The target is a DUF1566 domain-containing protein from an Actinomycetes bacterium.

Target sequence: MDMHRAAGSQYFEAACAGWQHNCVSGYADPRAVWGCMGDPIPGAEGTAIGTGEQNTLDILAGCLTEDIAARLADAYTVTVNSVVYEDWFLPSKDELLEMYSIRTEGFSPYYYLSSSEKVHTTSWAVLFSSGYPQPYYGKHVEANVRPVRSF

Starting minibinder: MKVRVKISDPSPEIRVKVLGVGDGGQAQVEVQAPEDSDYIVTPYRDERGDVVVAVTKDAEEARREAARR

The two are predicted to dock like this:
Amino acid sequence: MDMHRAAGSQYFEAACAGWQHNCVSGYADPRAVWGCMGDPIPGAEGTAIGTGEQNTLDILAGCLTEDIAARLADAYTVTVNSVVYEDWFLPSKDELLEMYSIRTEGFSPYYYLSSSEKVHTTSWAVLFSSGYPQPYYGKHVEANVRPVRSF
Amino acid sequence: MKVRVKISDPSPEIRVKVLGVGDGGQAQVEVQAPEDSDYIVTPYRDERGDVVVAVTKDAEEARREAARR
């Protein structure tokens, strides 16, 4: 899929289905919370394509909780043909919607978290059975995580 | 497994669409409300294994809903 709005990049790549299990099919995506429910995260409000990487960095700086979705995505690394890919991040709302539009077979038909904060209590999450962008998804609730990278 | 929707402050402007019941307590429920609403959607699995989608306006109430397992 071609994404033309990211700074210096024309494409986004989603991590494989089973990304925490060596791309073995049949494993569900991991689940995590957005985190720091009730605390605004400065800078993590970007919804547009091209904002997910910075949102992720701002969440990591503003929310020190260990097991949050942004930290899970940021920690992902994979080596393919001797090349290490470690530039993964949690997609913004619109990046996540673009992923939905591909309709890849490796996604669960449930909510996926974006890196886009809506308000201090909620984030944008996308329901992958319909593409519905939920602005009221509680930061304290687990949802599915699929890292992306731009190139 | 069943999906139940609980709304603390019901309003005719809230629209709920139930698409299905997911494994592991994951709800396929869309909650629509007017722009700039302060609702908090909290899906959880109750003690009977049913999926509950709580819609609240208060952060403390939302946290209490998530703790109802």
């Amino acid at each position: 899929m071609d994404m033309h709005r990211a700074a210096g990049s024309q494409y986004f790549e989603a991590a494989c289905a089973g990304w925490q299990h060596n791309c073995v099919s049949g494993y569900a995506d991991p689940r995590a919370v957005w985190g720091c429910m009730g605390d605004p995260i400065p800078g993590a409000e970007g919804t547009a394509i091209g904002t997910g990487e910075q949102n992720t960095l701002d969440i990591l700086a503003g929310c020190l909780t260990e097991d949050i979705a942004a930290r899970l995505a940021d920690a992902y690394t994979v080596t393919v043909n001797s090349v290490v890919y470690e530039d993964w991040f949690l997609p913004s709302k619109d990046e996540l919607l673009e992923m939905y539009s591909i309709r890849t077979e490796g996604f669960s038909p449930y909510y996926y978290l974006s890196s886009s904060e809506k308000v201090h209590t909620t984030s944008w999450a996308v329901l992958f059975s319909s593409g519905y962008p939920q602005p009221y998804y509680g930061k304290h609730v687990e949802a599915n995580v699929r890292p992306v990278r731009s190139f | 497994m069943k999906v139940r929707v609980k709304i603390s402050d019901p309003s005719p402007e809230i629209r709920v669409k139930v698409l299905g019941v997911g494994d592991g307590g994951q709800a396929q429920v869309e909650v629509q409300a007017p722009e700039d609403s302060d609702y908090i959607v909290t899906p959880y699995r109750d003690e009977r294994g049913d999926v509950v989608v709580a819609v609240t306006k208060d952060a403390e109430e939302a946290r209490r809903e998530a703790a109802r397992r």

All structures and binding effects described here come from computation, not from measurement.

The first variant is R45E, in the binder's fourth strand, where the arginine has no lasting contact with the target. Predicted affinity rises, and this becomes the working design. E45 makes no lasting contact either, although binder Q28 shifts its hydrogen bond from the backbone of target P109 to target S129. The contacts do not clearly explain the gain.

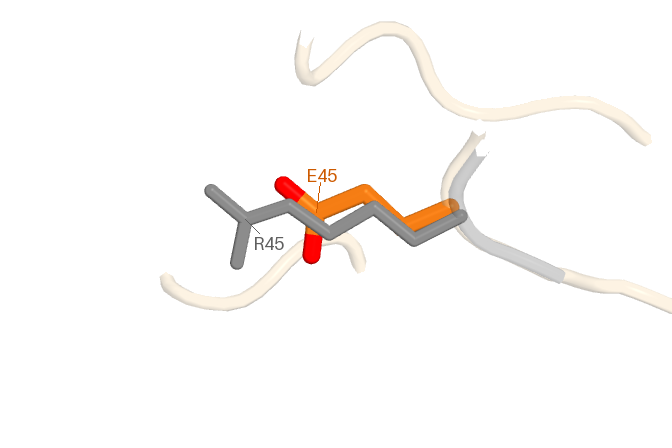
R45E, with no target residue close enough to draw; close-ups show the old side chain in gray, the new one in orange and target residues in blue. Only one of the repeated predictions is pictured each time, with dashes for its possible hydrogen bonds; only those that persist from model to model count as bonds in the text.

Next comes V31G/R63F. V31, in the third strand, hydrogen-bonds through its backbone to target Y132 and Q134, while R63, in the helix, lies against target M37 and bonds to its backbone. The pair is predicted to weaken binding and is dropped. F63 touches target M37 and H140, but G31 loses the bond to Q134, and binder Q32 leaves Y132. Flexible glycine may loosen the strand, though the two effects cannot be separated.

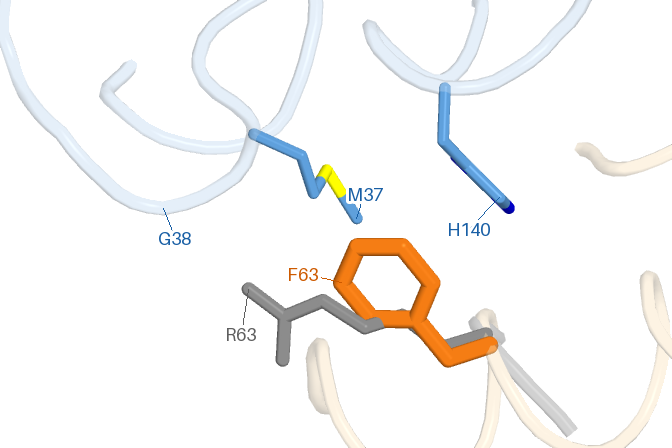
R63F beside target M37, G38 and H140.

G22A adds a methyl group to a second-strand residue that only grazes target Y110. It is predicted to be neutral, so glycine stays. Alanine likewise just brushes the ring, apparently adding little useful surface.

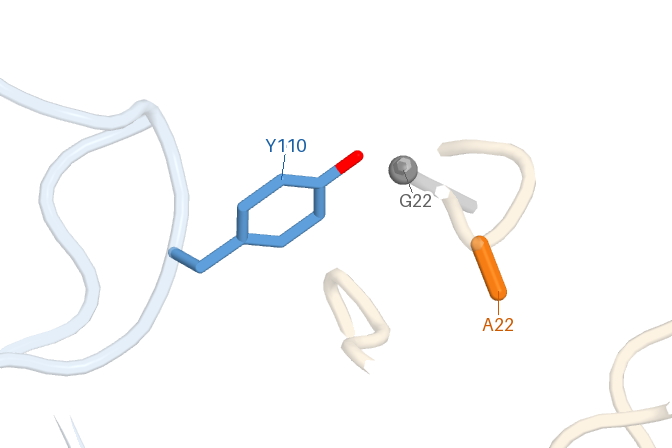
G22A beside target Y110.

V31N/P34K/A59T alters the valine bonded to target Y132 and Q134, a loop proline whose backbone bonds to target Y136, and a helix alanine resting on target M37. Computed binding goes down sharply, and the variant is discarded. The model finds no reliable placement for it, so there are no new contacts to read. Asparagine suits strands less well than valine, but any of the three mutations could be responsible.

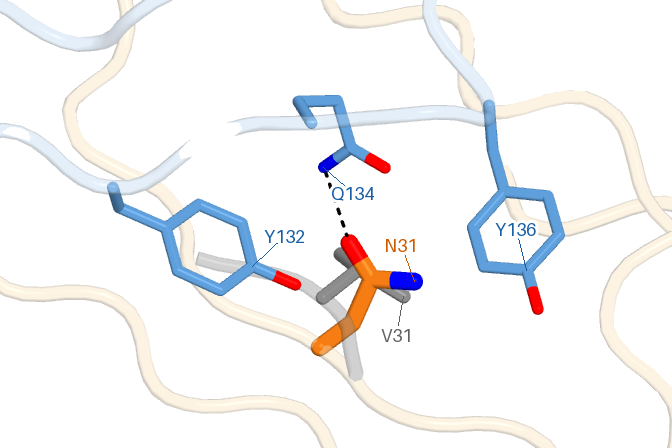
V31N with target Y132, Q134 and Y136.

P34D/Y39M/I40F changes the same proline, a loop tyrosine lying against target Y136, and a fourth-strand isoleucine nestled among target M37, T121 and T122. The combination is predicted to be strongly deleterious and is not kept. M39 still meets Y136, and F40 reaches further, to target G138 and H140. However, D34 loses the bond to Y136, binder V31 its bond to Q134, and binder A59 its contact with M37. A looser loop or the bulkier ring may displace neighboring residues.

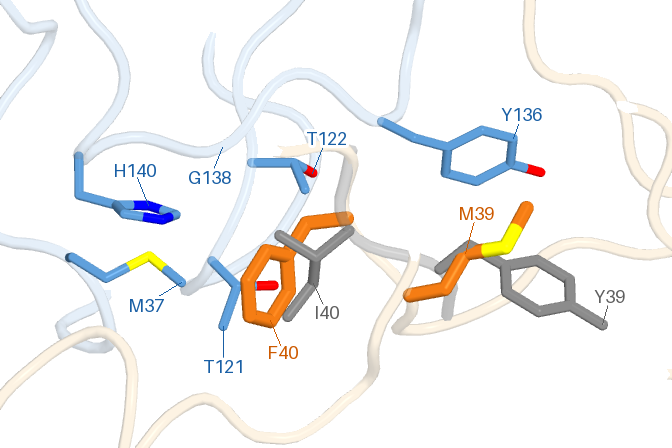
I40F and Y39M among target M37, T121, T122, Y136, G138 and H140.

In D23P/Q28A, the second-strand aspartate has a backbone hydrogen bond to target Y110, and the third-strand glutamine touches that ring while bonding to target S129. Predicted affinity is higher, and both mutations enter the working design. P23 only skims Y110, but the backbones of binder V21 and G24 now bond to target Y110 and R31, respectively. A28 sits against target Y110 and L127. Proline may shape the nearby turn, and a small nonpolar side chain may let the strand settle closer.

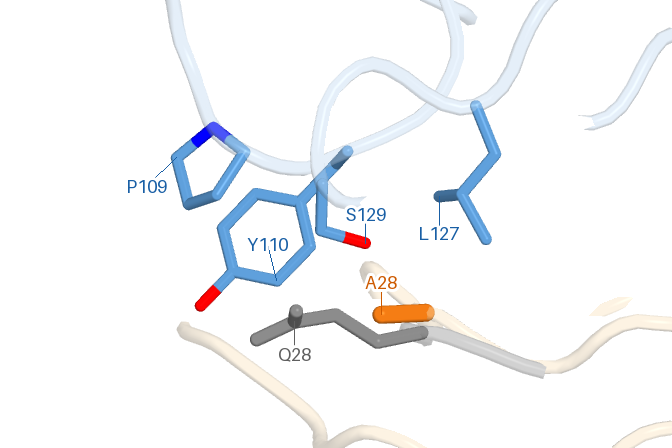
Q28A with target P109, Y110, L127 and S129.

P23Y/A28V/I40A enlarges the proline near target Y110 and the alanine against Y110 and L127, while shortening the isoleucine that meets target M37, T121 and T122. Predicted affinity falls steeply, and the working design stands. No trustworthy bound structure emerges. Crowding at 28, lost packing at 40 and an altered turn are all plausible causes.

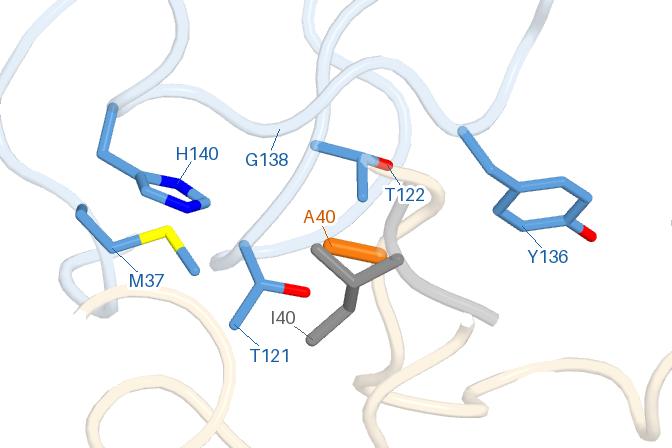
I40A with target M37, T121, T122 and nearby residues.

V31I/P43I/R63E revisits the valine bonded to target Y132 and Q134 and the arginine bonded to target M37, and replaces a fourth-strand proline touching target Y137 and V141. This set is predicted to strengthen binding and is carried forward. I31 keeps the backbone bonds, I43 lies against target Y111 and Y137, and binder G22 gains a backbone bond to target Y110. E63 touches M37 without the arginine's hydrogen bond, which thus seems dispensable. Isoleucine favors strands and offers greasy surface to tyrosine rings, which may help, though no single mutation can be credited.

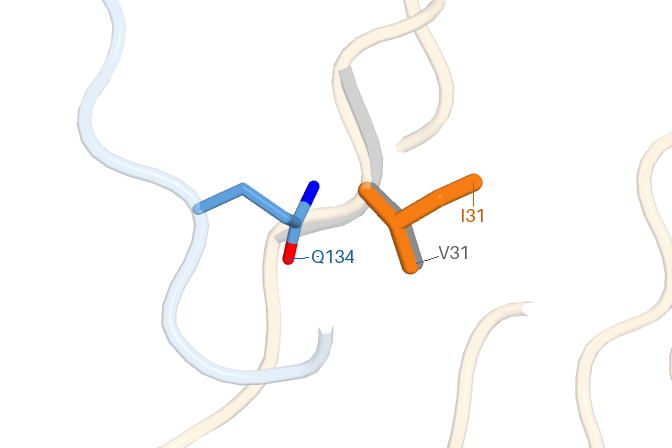
V31I beside target Q134.

E30A/V41I acts on both contacting strands. E30 hydrogen-bonds to target S130 and lies along Y132, while V41 rests on target Y136 and pairs backbone to backbone with Y136 and G138. Predicted affinity is much lower, and the pair is set aside. The binder can no longer be placed with certainty. Alanine cannot make the glutamate's side-chain bond, and isoleucine may crowd the backbone pairing.

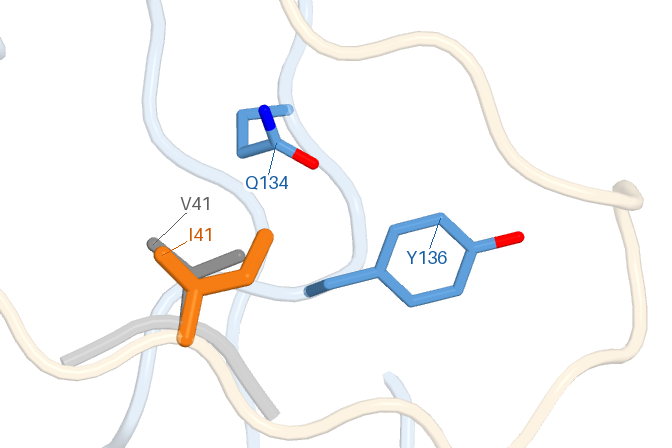
V41I with target Q134 and Y136, the variant overlaid on the earlier design's pose.

V41W changes only that valine, paired with target Y136 and G138. Computed binding goes down by a wide margin, so valine remains. Tryptophan preserves the backbone bonds and spreads across target Y111, Q134, Y136 and Y137, but binder I43 shifts from Y111 to target V141. The large ring probably competes with its neighbor for space. Touching more of the target need not mean fitting it better.

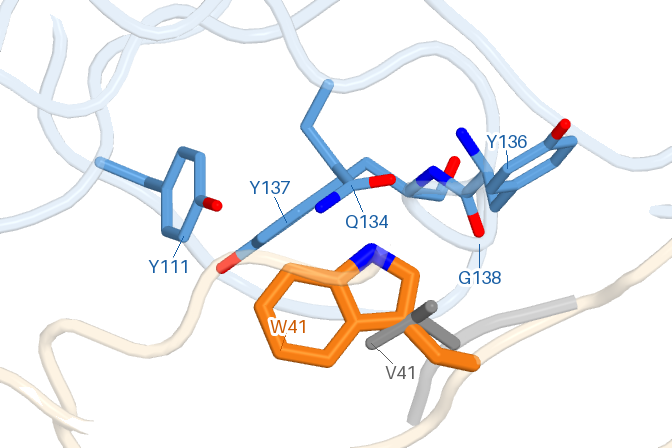
V41W among target Y111, Q134, Y136, Y137 and G138.

I40D puts a charge in place of the isoleucine lying against target M37, T121 and T122. It is predicted to weaken binding greatly and is rejected. Aspartate hydrogen-bonds to T121 and still touches T122, but it gives up M37. Binder A62 also loses its backbone bond to target H140. The new bond probably cannot repay the lost nonpolar packing and the cost of stripping water from a carboxylate.

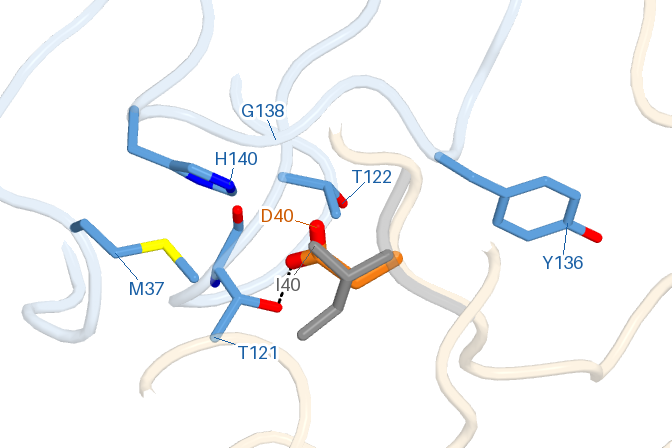
I40D with target M37, T121, T122 and nearby residues.

A27M/A28L/Q32H lies wholly in the third strand. A27 is in marginal contact with target Y110, Y111 and L127, A28 sits against Y110 and L127, and Q32 touches target Y132. Predicted affinity falls, and none of the three is retained. M27 and H32 keep their predecessors' contacts, but L28 trades L127 for target P109, and binder V21 and G22 lose their bonds to Y110. Leucine may be too large to let this region lie close.

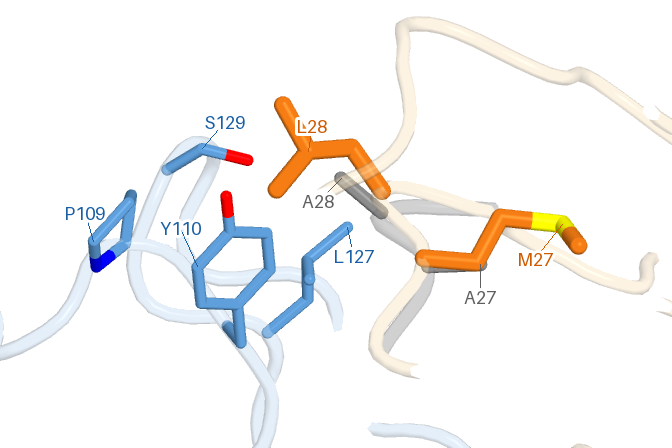
A28L and A27M near target P109, Y110, L127 and S129.

G24Q/E30L replaces the loop glycine whose backbone bonds to target R31 and the glutamate that engages target S130 and Y132. It is predicted to be highly deleterious, leaving the working design unchanged. The model settles on no dependable complex. Like alanine, leucine at 30 cannot bond to S130 through its side chain, although losing glycine could also strain the turn.

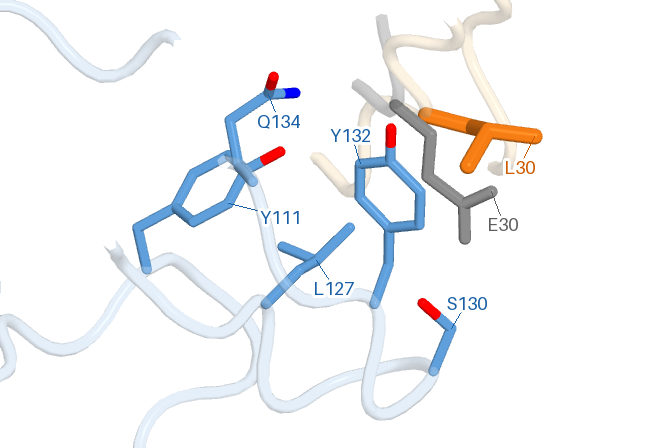
E30L with target S130, Y132 and nearby residues, the variant overlaid on the earlier design's pose.

A27F/A28L/E30D enlarges the two alanines near target Y110 and L127 and shortens the glutamate bonded to target S130. Computed binding drops heavily, and the variant is passed over. F27 makes only glancing contacts, and L28 again shifts toward target P109 as binder V21 and G22 release Y110. Binder I43 also leaves target Y111. D30 keeps the charge but loses the S130 bond and most contact with Y132, suggesting that length matters here.

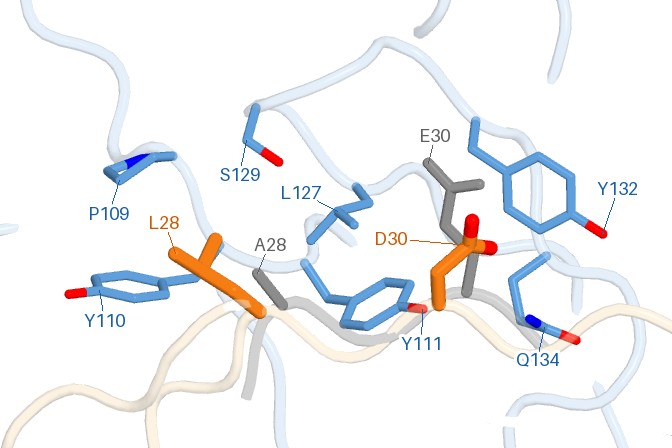
A28L and E30D with target P109, Y110, L127, Y132 and nearby residues.

I40A/A66I shrinks the isoleucine against target M37, T121 and T122 and enlarges a helix alanine that just reaches target H140. Predicted affinity is lower, so neither is adopted. I66 now rests on H140, but A40 loses M37 and scarcely meets the threonines. Binder Q32 comes away from target Y132, and binder S37 and Y39 from target Y136. Position 40 may therefore also steady the preceding loop.

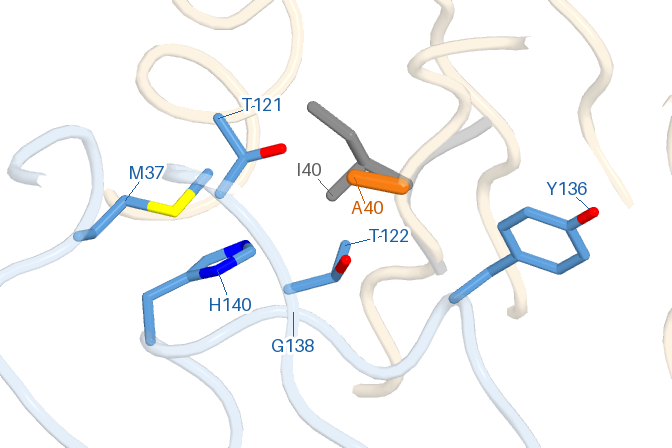
I40A near target M37, T121, T122 and Y136.

G24L/A62I changes two small residues that bond through their backbones, G24 to target R31 and A62, in the helix, to target H140. The pair is predicted to be deleterious and is left out. L24 keeps its bond. I62 touches target M37 and H140 but loses the hydrogen bond, and binder E63 leaves M37. The branched side chain may push the helix out of position, though a cost from replacing glycine is also possible.

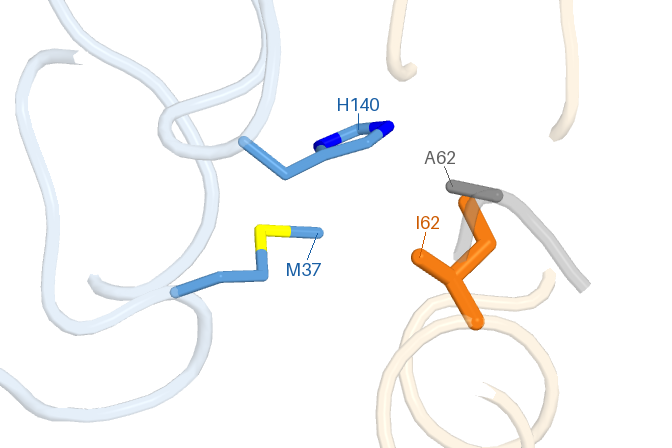
A62I beside target M37 and H140.

The best design overall carries D23P/Q28A/V31I/P43I/R45E/R63E. Its predicted affinity is far higher than that of the starting binder, and its interface is modelled with confidence.

Final sequence: MKVRVKISDPSPEIRVKVLGVGPGGQAAVEIQAPEDSDYIVTIYEDERGDVVVAVTKDAEEAEREAARR

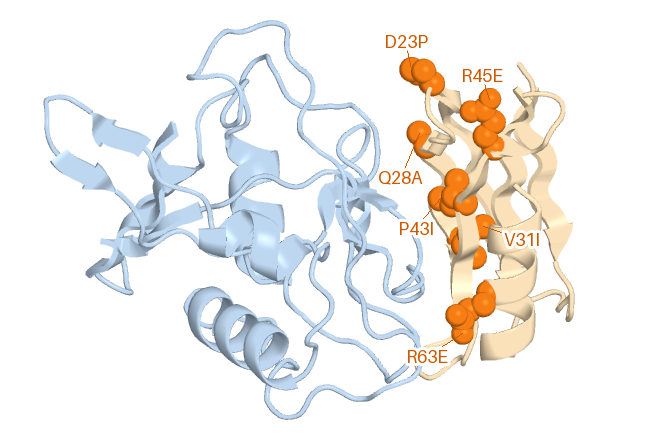
The final complex, with the target in pale blue, the binder in pale orange and side chains that differ from the start as orange spheres.

The predictions favor a binder that lays its backbone closely along the target. Binder V21, G22 and G24 bond to target Y110 and R31; V29 and I31 to target Y111, Y132 and Q134; and P34 and V41 to target Y136, with V41 also pairing with G138. Binder Q26 and T42 add hydrogen bonds to target N144 and H140.

The clearest side-chain preferences, each tested alone, are isoleucine over aspartate at binder position 40, against target M37, T121 and T122, and compact valine over tryptophan at 41. Glutamate is also preferred to arginine at 45, for reasons the contacts leave open. Combined mutations suggest proline at 23, glycine at 24, alanine at 28 against target Y110 and L127, and a glutamate at 30 long enough to reach target S130. They also point to isoleucine at 31 and 43, proline at 34 and alanine at 62.

The predictions disfavor bulk at 28, 41 and 62, a negative charge or a cavity at 40, and loss of the glutamate at 30. Extra side-chain contact appears to be a poor trade when it displaces a neighbor or breaks the backbone bonds that hold the binder in place.